An isoleucine lies in the middle of this site, on a strand that offers a binder both hydrophobic side chains and backbone groups for hydrogen bonding. It belongs to an Alistipes protein containing an alkyl hydroperoxide reductase subunit C/thiol-specific antioxidant domain.

The target sequence is: MRARKELQRLSQIEICIPADLEVYCEGRSVDTLTDGHIGAIKQIIYYDSTGCSSCQINRLAMTESLFMQDSTGRFTPILLFAPGKDQYGNVVKSLKEQAFPFPVFIDKTNAFVRNNDPILADTRFQSFLLDRNNRIVLIGNPLNGDAMWNLFESTLENMLAHDGEYVLENRRP

The starting minibinder, of 71 residues, is: MKRRNYTEKEKKEILKFLRDQLKLFQDALKEFKKAYKAGKEDPDDLRRFMNILRLQILSSKNQIADFKAKN

This is the structural model for those sequences.
């Protein structure tokens, strides 16, 4: 009884993506992307301040496959880093040196966790695929391994075919 | 900065969390199925929630499988 009630709430929350985040692309600071530059379908990977931001930034090449999933602009990976104070300078230096060709978001104030449901403070619920209404469809990091990547791909394919919503049809695999 | 491997204790704790997460989603799906059969709530809403829960169950199983393959 209680598990249903709490998980029903989770499926109904709308994720807030803070508007005033630092953005780096191609080694340069850029203006915060607007809704017009972010697709209706979004994959968030949130790297919170409890992790090693420098380690995570050095592995950005692994994320390039996410940016290759849709050439039409309907799907946007959002790589969101919340470095601790002692790591911020190193993260920015690394982004400038790598000149990573896709947007990377920096959350200096933990605005993402503060502006959303407390469940997002749990590191195990910090990677998810959002629909056109910013509701959670799939929880898990698609870069975690082959099984998660395959599930992410099939889920995204479904959403792209259904105007940014996940629709389960009995005739489709 | 060096990336370290998980200890055996950390591996057990991570697997327990993932299995508890899977059980939570499975238990919730059972509750939604009962509500759907009872016919007292909006069937389209219940079907939508059940479909999302089925996807989370697959995700939890895949997270476990991927973790075991790497650790």
């Amino acid at each position: 009884m209680r598990a249903r009630k709490e998980l029903q709430r989770l499926s109904q929350i709308e994720i807030c993506i803070p508007a005033d985040l630092e953005v780096y692309c191609e080694g340069r600071s850029v203006d915060t992307l607007t809704d017009g530059h972010i697709g209706a379908i979004k994959q968030i990977i949130y790297y919170d301040s409890t992790g090693c931001s420098s380690c995570q930034i050095n592995r950005l090449a692994m994320t390039e496959s996410l940016f290759m999933q849709d050439s039409t602009g309907r799907f946007t990976p959002i790589l969101l880093f919340a470095p601790g104070k002692d790591q911020y300078g190193n993260v920015v230096k690394s982004l400038k040196e790598q000149a990573f060709p896709f947007p990377v978001f920096i959350d200096k104030t933990n605005a993402f966790v503060r502006n959303n449901d407390p469940i997002l403070a749990d590191t195990r619920f910090q990677s998810f695929l959002l629909d056109r209404n910013n509701r959670i469809v799939l929880i898990g990091n698609p870069l975690n391994g082959d099984a998660m990547w395959n599930l992410f791909e099939s889920t995204l394919e479904n959403m792209l075919a259904h105007d940014g919503e996940y629709v389960l049809e009995n005739r489709r695999p | 900065m060096k990336r370290r491997n998980y200890t055996e204790k950390e591996k057990k704790e991570i697997l327990k969390f993932l299995r508890d997460q899977l059980k939570l989603f499975q238990d919730a799906l059972k509750e939604f199925k009962k509500a759907y059969k009872a016919g007292k709530e909006d069937p389209d809403d219940l079907r939508r929630f059940m479909n999302i829960l089925r996807l989370q169950i697959l995700s939890s199983k895949n997270q476990i499988a991927d973790f075991k393959a790497k650790n």

All structures and outcomes here are computed rather than measured, so real binding may differ.

That isoleucine is the target's I139, and Q56, S59 and Q63 on binder helix 2 start out hydrogen bonded to its backbone. Helix 1 lies across the target's N-terminal helix and its loop residues R124 and F125.

Round 1 makes L55F and D66N in the binder, and the predicted interaction suffers badly. In helix 2, L55 nestles among the target's V137, L138, L151 and Y166, while D66 hydrogen bonds to the backbone of target A147 and M148. The variant cannot be placed reliably, so its contacts are unknown, and either the added bulk or the lost charge could be responsible. The starting design remains the running best.

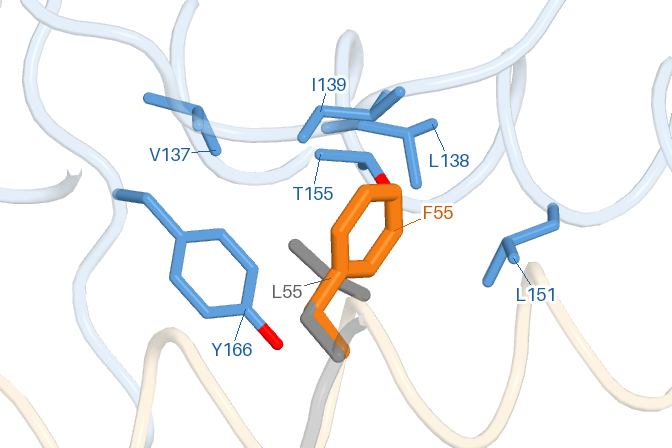
L55F laid onto the earlier pose near target V137, L138, L151 and Y166, with the old side chain gray, the new one orange and target residues blue. Throughout, dashed lines are the polar contacts of just the one model drawn; the text goes by what most predictions agree on, which may be fewer bonds.

Introducing A35S in round 2 raises predicted binding greatly. The alanine, in helix 1, only grazes target R4, and the serine has no consistent partner, so local contacts do not explain the gain. Elsewhere, binder M1 meets target R59, binder I52 meets target V137, and binder D66 adds a hydrogen bond to the backbone of target D146. A35S is carried forward in the new running best.

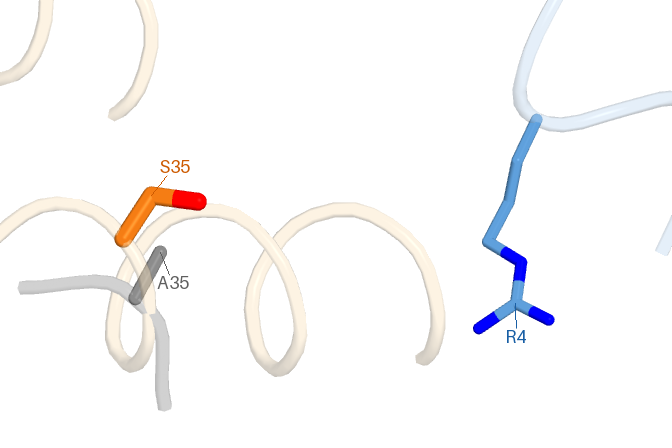
A35S beside target R4.

Round 3 pairs F17R with N51Y, and the computed consequence is preserved binding. F17 rests against target R124. The arginine keeps that contact and adds a salt bridge to target D122 and a hydrogen bond to T123, but its like charge near R124 may offset them. Tyrosine at 51 touches target L168, as the asparagine does. Neither mutation is kept.

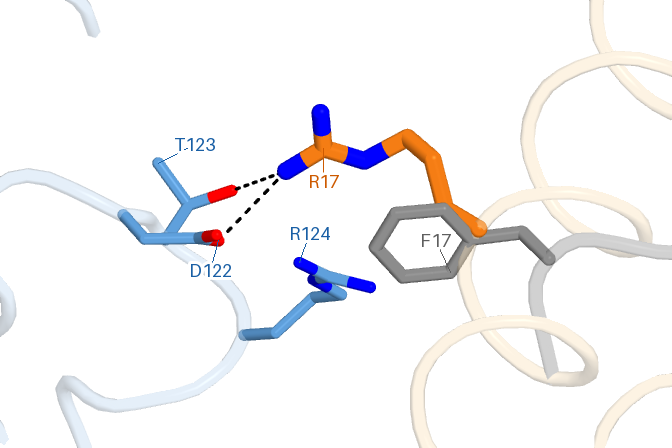
F17R with target D122, T123 and R124.

The R48K and Q63Y substitutions of round 4 sharply reduce predicted affinity. Binder R48 has no stable partner in the running best, whereas Q63 lies against target M148. A ring crowding that spot seems the likelier cause, but the variant has no dependable pose and the two mutations are not separated.

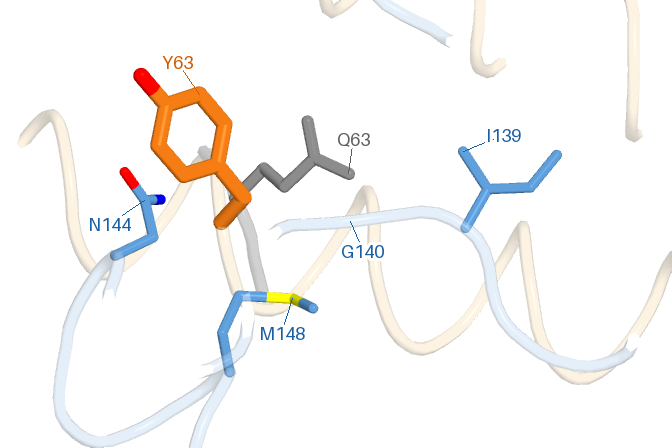
Q63Y laid onto the earlier pose, with target I139, G140, N144 and M148.

In round 5, L55R is expected to weaken binding severely. The arginine still touches target L151 and hydrogen bonds to S154, T155 and Y166, but gives up the leucine's contacts with V137 and L138. The binder shifts, and helix 1 loses contacts with target A3 and R124. The polar bonds appear to be poor compensation for hydrophobic packing against the strand.

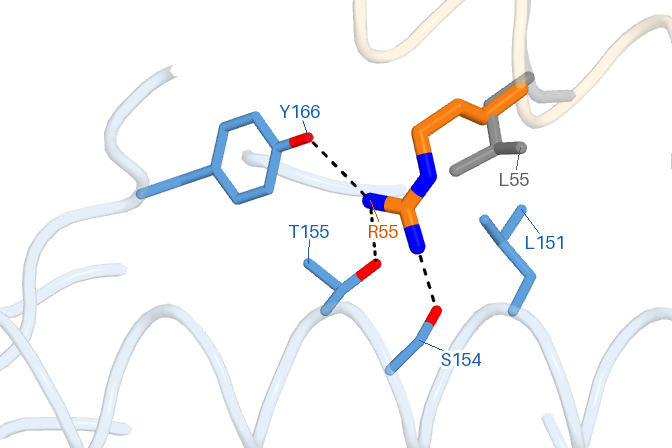
L55R with target L151, S154, T155 and Y166, the old binder laid onto the new pose.

Round 6, Q21R with L55K, is worth a look because it greatly impairs modelled binding. No trustworthy pose emerges. Binder Q21 lies against target R124, where an arginine could be repelled, and lysine puts a charge into the hydrophobic surroundings of binder L55. Either could contribute.

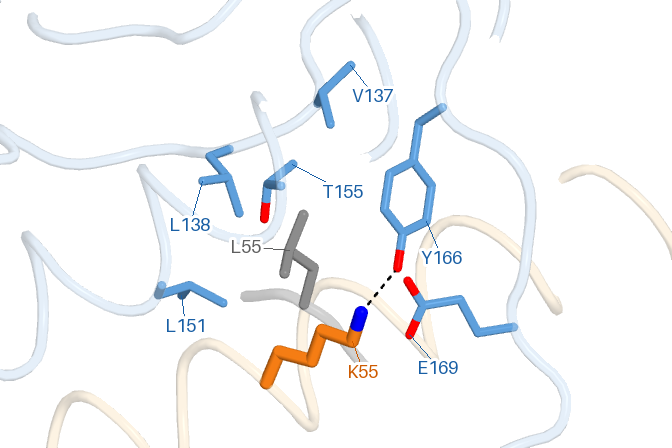
L55K among target V137, L138, L151, T155, Y166 and E169.

With E31D in round 7, the predicted interaction is essentially unaffected. The glutamate, in helix 1, both lies along target R4 and forms a salt bridge with it. The shorter aspartate keeps only the bridge, which suggests that the extra packing matters little. The running best retains E31.

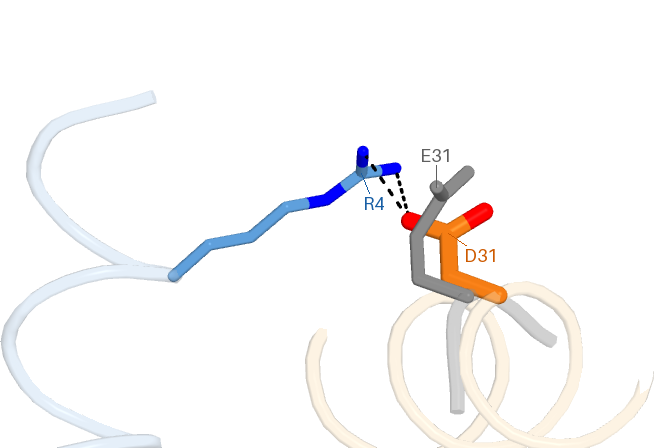
E31D beside target R4.

Introducing N62Y and Q63Y in round 8 lowers predicted binding steeply. Binder N62 hydrogen bonds to the backbone of target A147, and both original residues touch target M148. The variant's placement is uncertain, but adjacent aromatic rings may simply be too large where helix 2 approaches the target so closely.

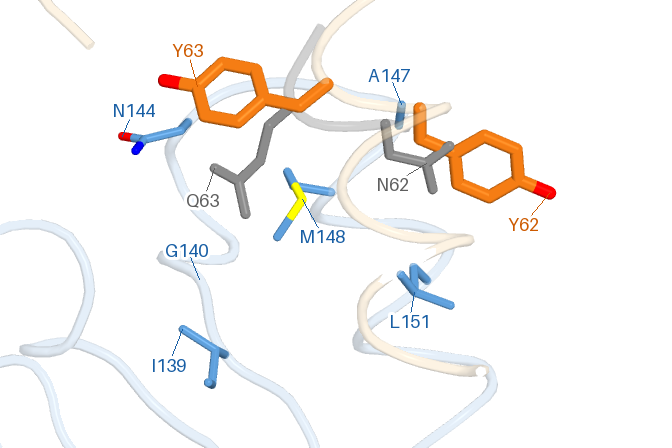
N62Y and Q63Y with target I139, G140, N144, A147, M148 and L151.

Round 9 combines L24N and F49D, and the computed consequence is much weaker binding. L24 covers target A3 and L7, whereas the asparagine only brushes L7. At binder position 49, packing against target S11 becomes a hydrogen bond to it, and the pose moves. Together the mutations remove hydrophobic cover from the target's N-terminal helix, a plausible reason for the loss.

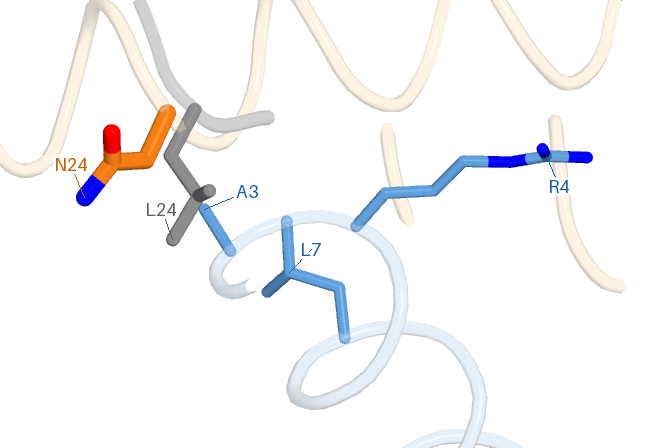
L24N with target A3, R4 and L7.

The L55M substitution of round 10 strongly reduces predicted affinity. Leucine's contacts with target V137, L138, L151 and Y166 give way to a complex too uncertain to read. Methionine is hydrophobic and similar in size, so leucine's compact, branched shape probably matters too.

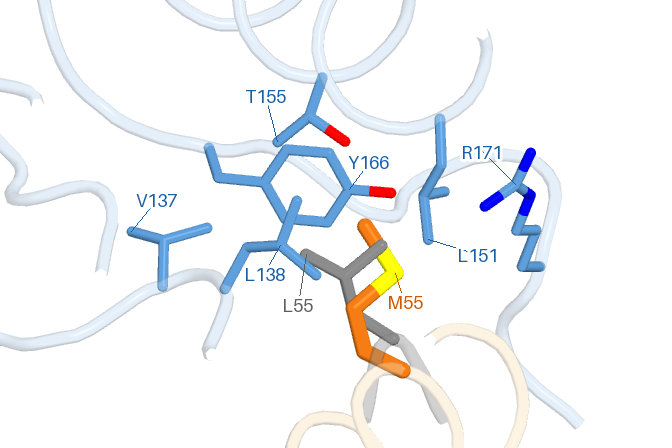
L55M among target V137, L138, L151, T155, Y166 and R171.

In round 11, R48W with Q56M is expected to weaken binding greatly. Binder Q56 hydrogen bonds to the backbone of target V137 and I139, and methionine has no amide with which to pair with a strand. That is an attractive explanation, but the variant has no reliable pose, and a bulky tryptophan replacing the unengaged R48 could also interfere.

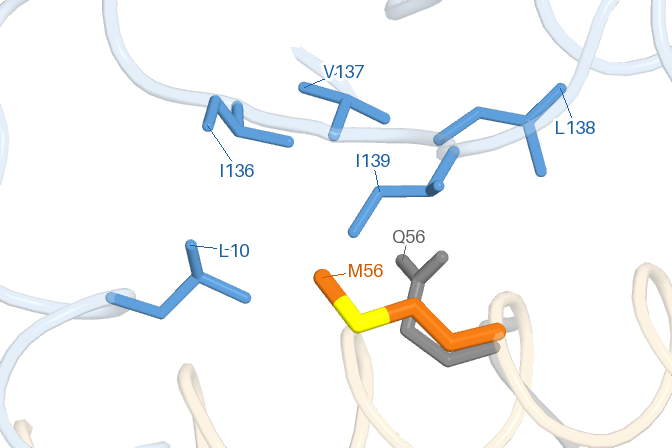
Q56M with target L10, I136, V137, L138 and I139.

N51L, in round 12, deserves attention because it impairs modelled binding, though less drastically. The leucine keeps the asparagine's contact with target L168 and adds Y166. Binder R48 and S59 also gain contacts, while L55 loses target L151. The contacts do not clearly explain the decline, and N51 stays.

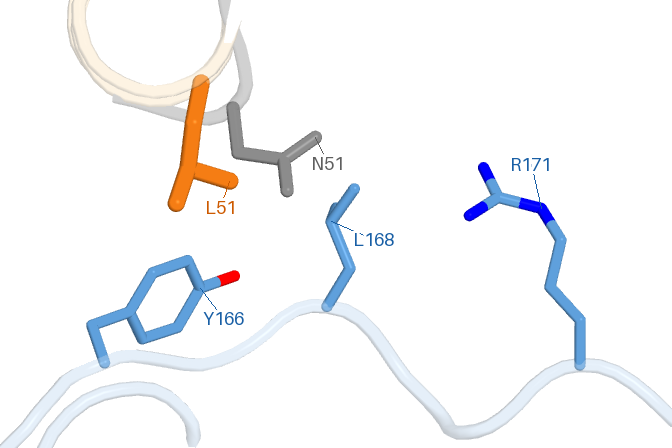
N51L with target Y166, L168 and R171.

With R48Y and D66V in round 13, the predicted interaction suffers heavily. Binder D66 hydrogen bonds to the backbone of target D146, A147 and M148, at the start of a helix, where free amide groups suit a carboxylate. Valine cannot cap a helix this way. Still, the variant cannot be positioned with confidence, and the tyrosine at 48 may share the blame.

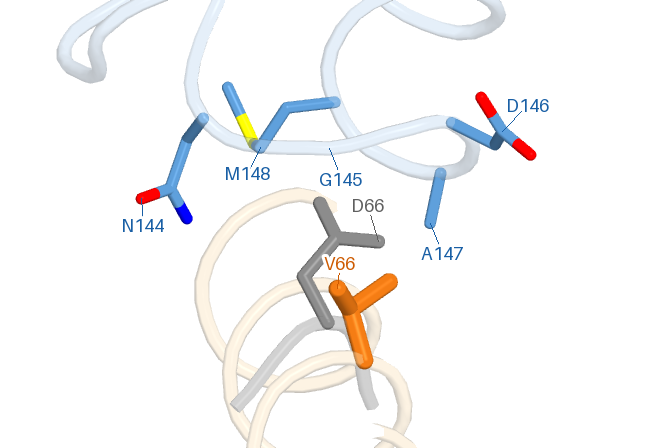
D66V laid onto the earlier pose, with target N144 through M148.

Introducing L55F alone in round 14 lowers predicted binding sharply. There is no credible pose, but the ring presumably fits poorly into leucine's space between the target's strand, L151 and Y166. This mutation is enough to account for round 1, leaving the effect of D66N unknown.

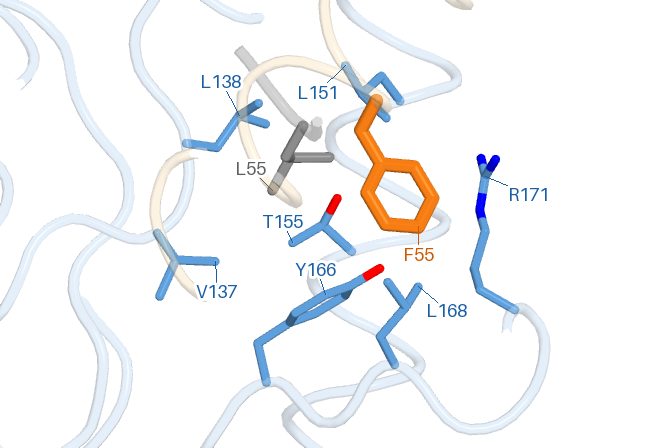
L55F among target V137, L138, L151, T155, Y166, L168 and R171.

Round 15 brings Q21T and I52W, and the computed consequence is strengthened binding. Threonine touches target R124, as the glutamine does. At binder position 52, isoleucine contacts target V137 and Y166, whereas tryptophan reaches L10, S11 and I139 and hydrogen bonds to the backbone of I136. Binder L24 and F25 also pick up target F125. An indole spanning the target's helix and strand is the likelier source of the gain, though neither mutation is tested alone. Both join A35S in the running best.

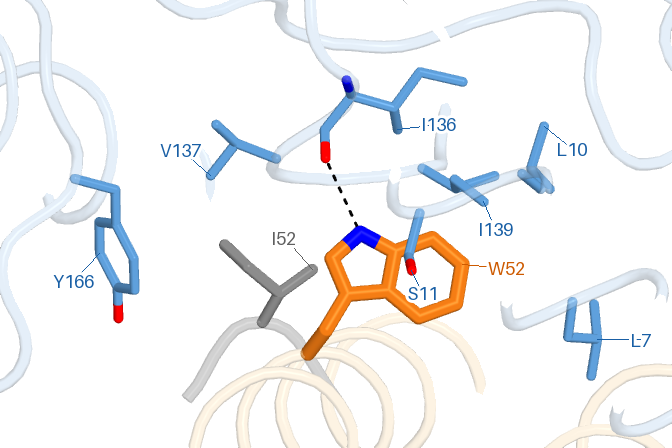
I52W with target L7, L10, S11, I136, V137, I139 and Y166.

The K2E and F17T substitutions of round 16 are roughly neutral for predicted affinity. K2, in a binder loop, has no lasting partner, while the glutamate forms a salt bridge with target R59. Threonine keeps the phenylalanine's contact with target R124, but binder T21 loses that residue, and L24 and F25 lose target F125. Gains and losses may cancel, and neither mutation is kept.

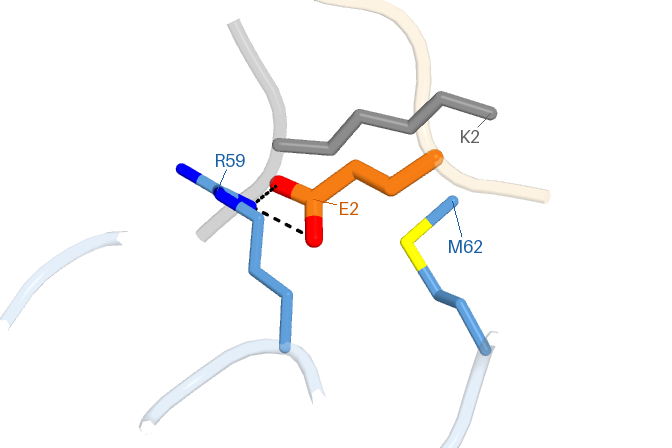
K2E with target R59 and M62, the old binder laid onto the new pose.

The best design overall comes from round 15 and carries Q21T, A35S and I52W. It is predicted to bind far better than the start, with a confidently modelled interface in which S35 now hydrogen bonds to target R4.

Its sequence is: MKRRNYTEKEKKEILKFLRDTLKLFQDALKEFKKSYKAGKEDPDDLRRFMNWLRLQILSSKNQIADFKAKN

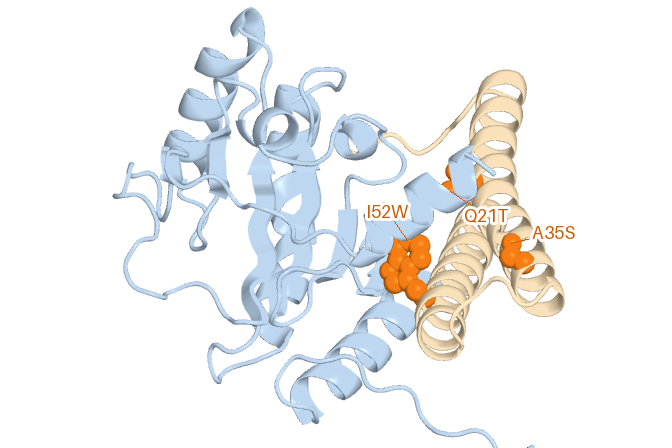
The whole final complex, with the target pale blue, the binder pale orange and side chains that differ from the start as orange spheres.

The predictions favor a binder whose helix 2 combines fitted hydrophobic side chains with polar groups that meet the target's backbone. The firmest preference is leucine at 55, against target V137, L138 and Y166, where phenylalanine, methionine and arginine each do far worse. From paired mutations, and so less certainly, they favor tryptophan at 52 reaching target I139, glutamine at 56 bonding to the strand, amides rather than tyrosines at 62 and 63, and aspartate at 66 capping the target helix.

Facing the target's N-terminal helix, they favor serine over alanine at binder position 35, an acidic residue at 31 is compatible in either length, and hydrophobic residues at 24 and 49 are preferred as a pair. Positions 2 and 17 appear tolerant. The changes to avoid are leucine at 51, added bulk near target M148, and trading hydrophobic packing for polar groups, even when those groups find hydrogen bonds.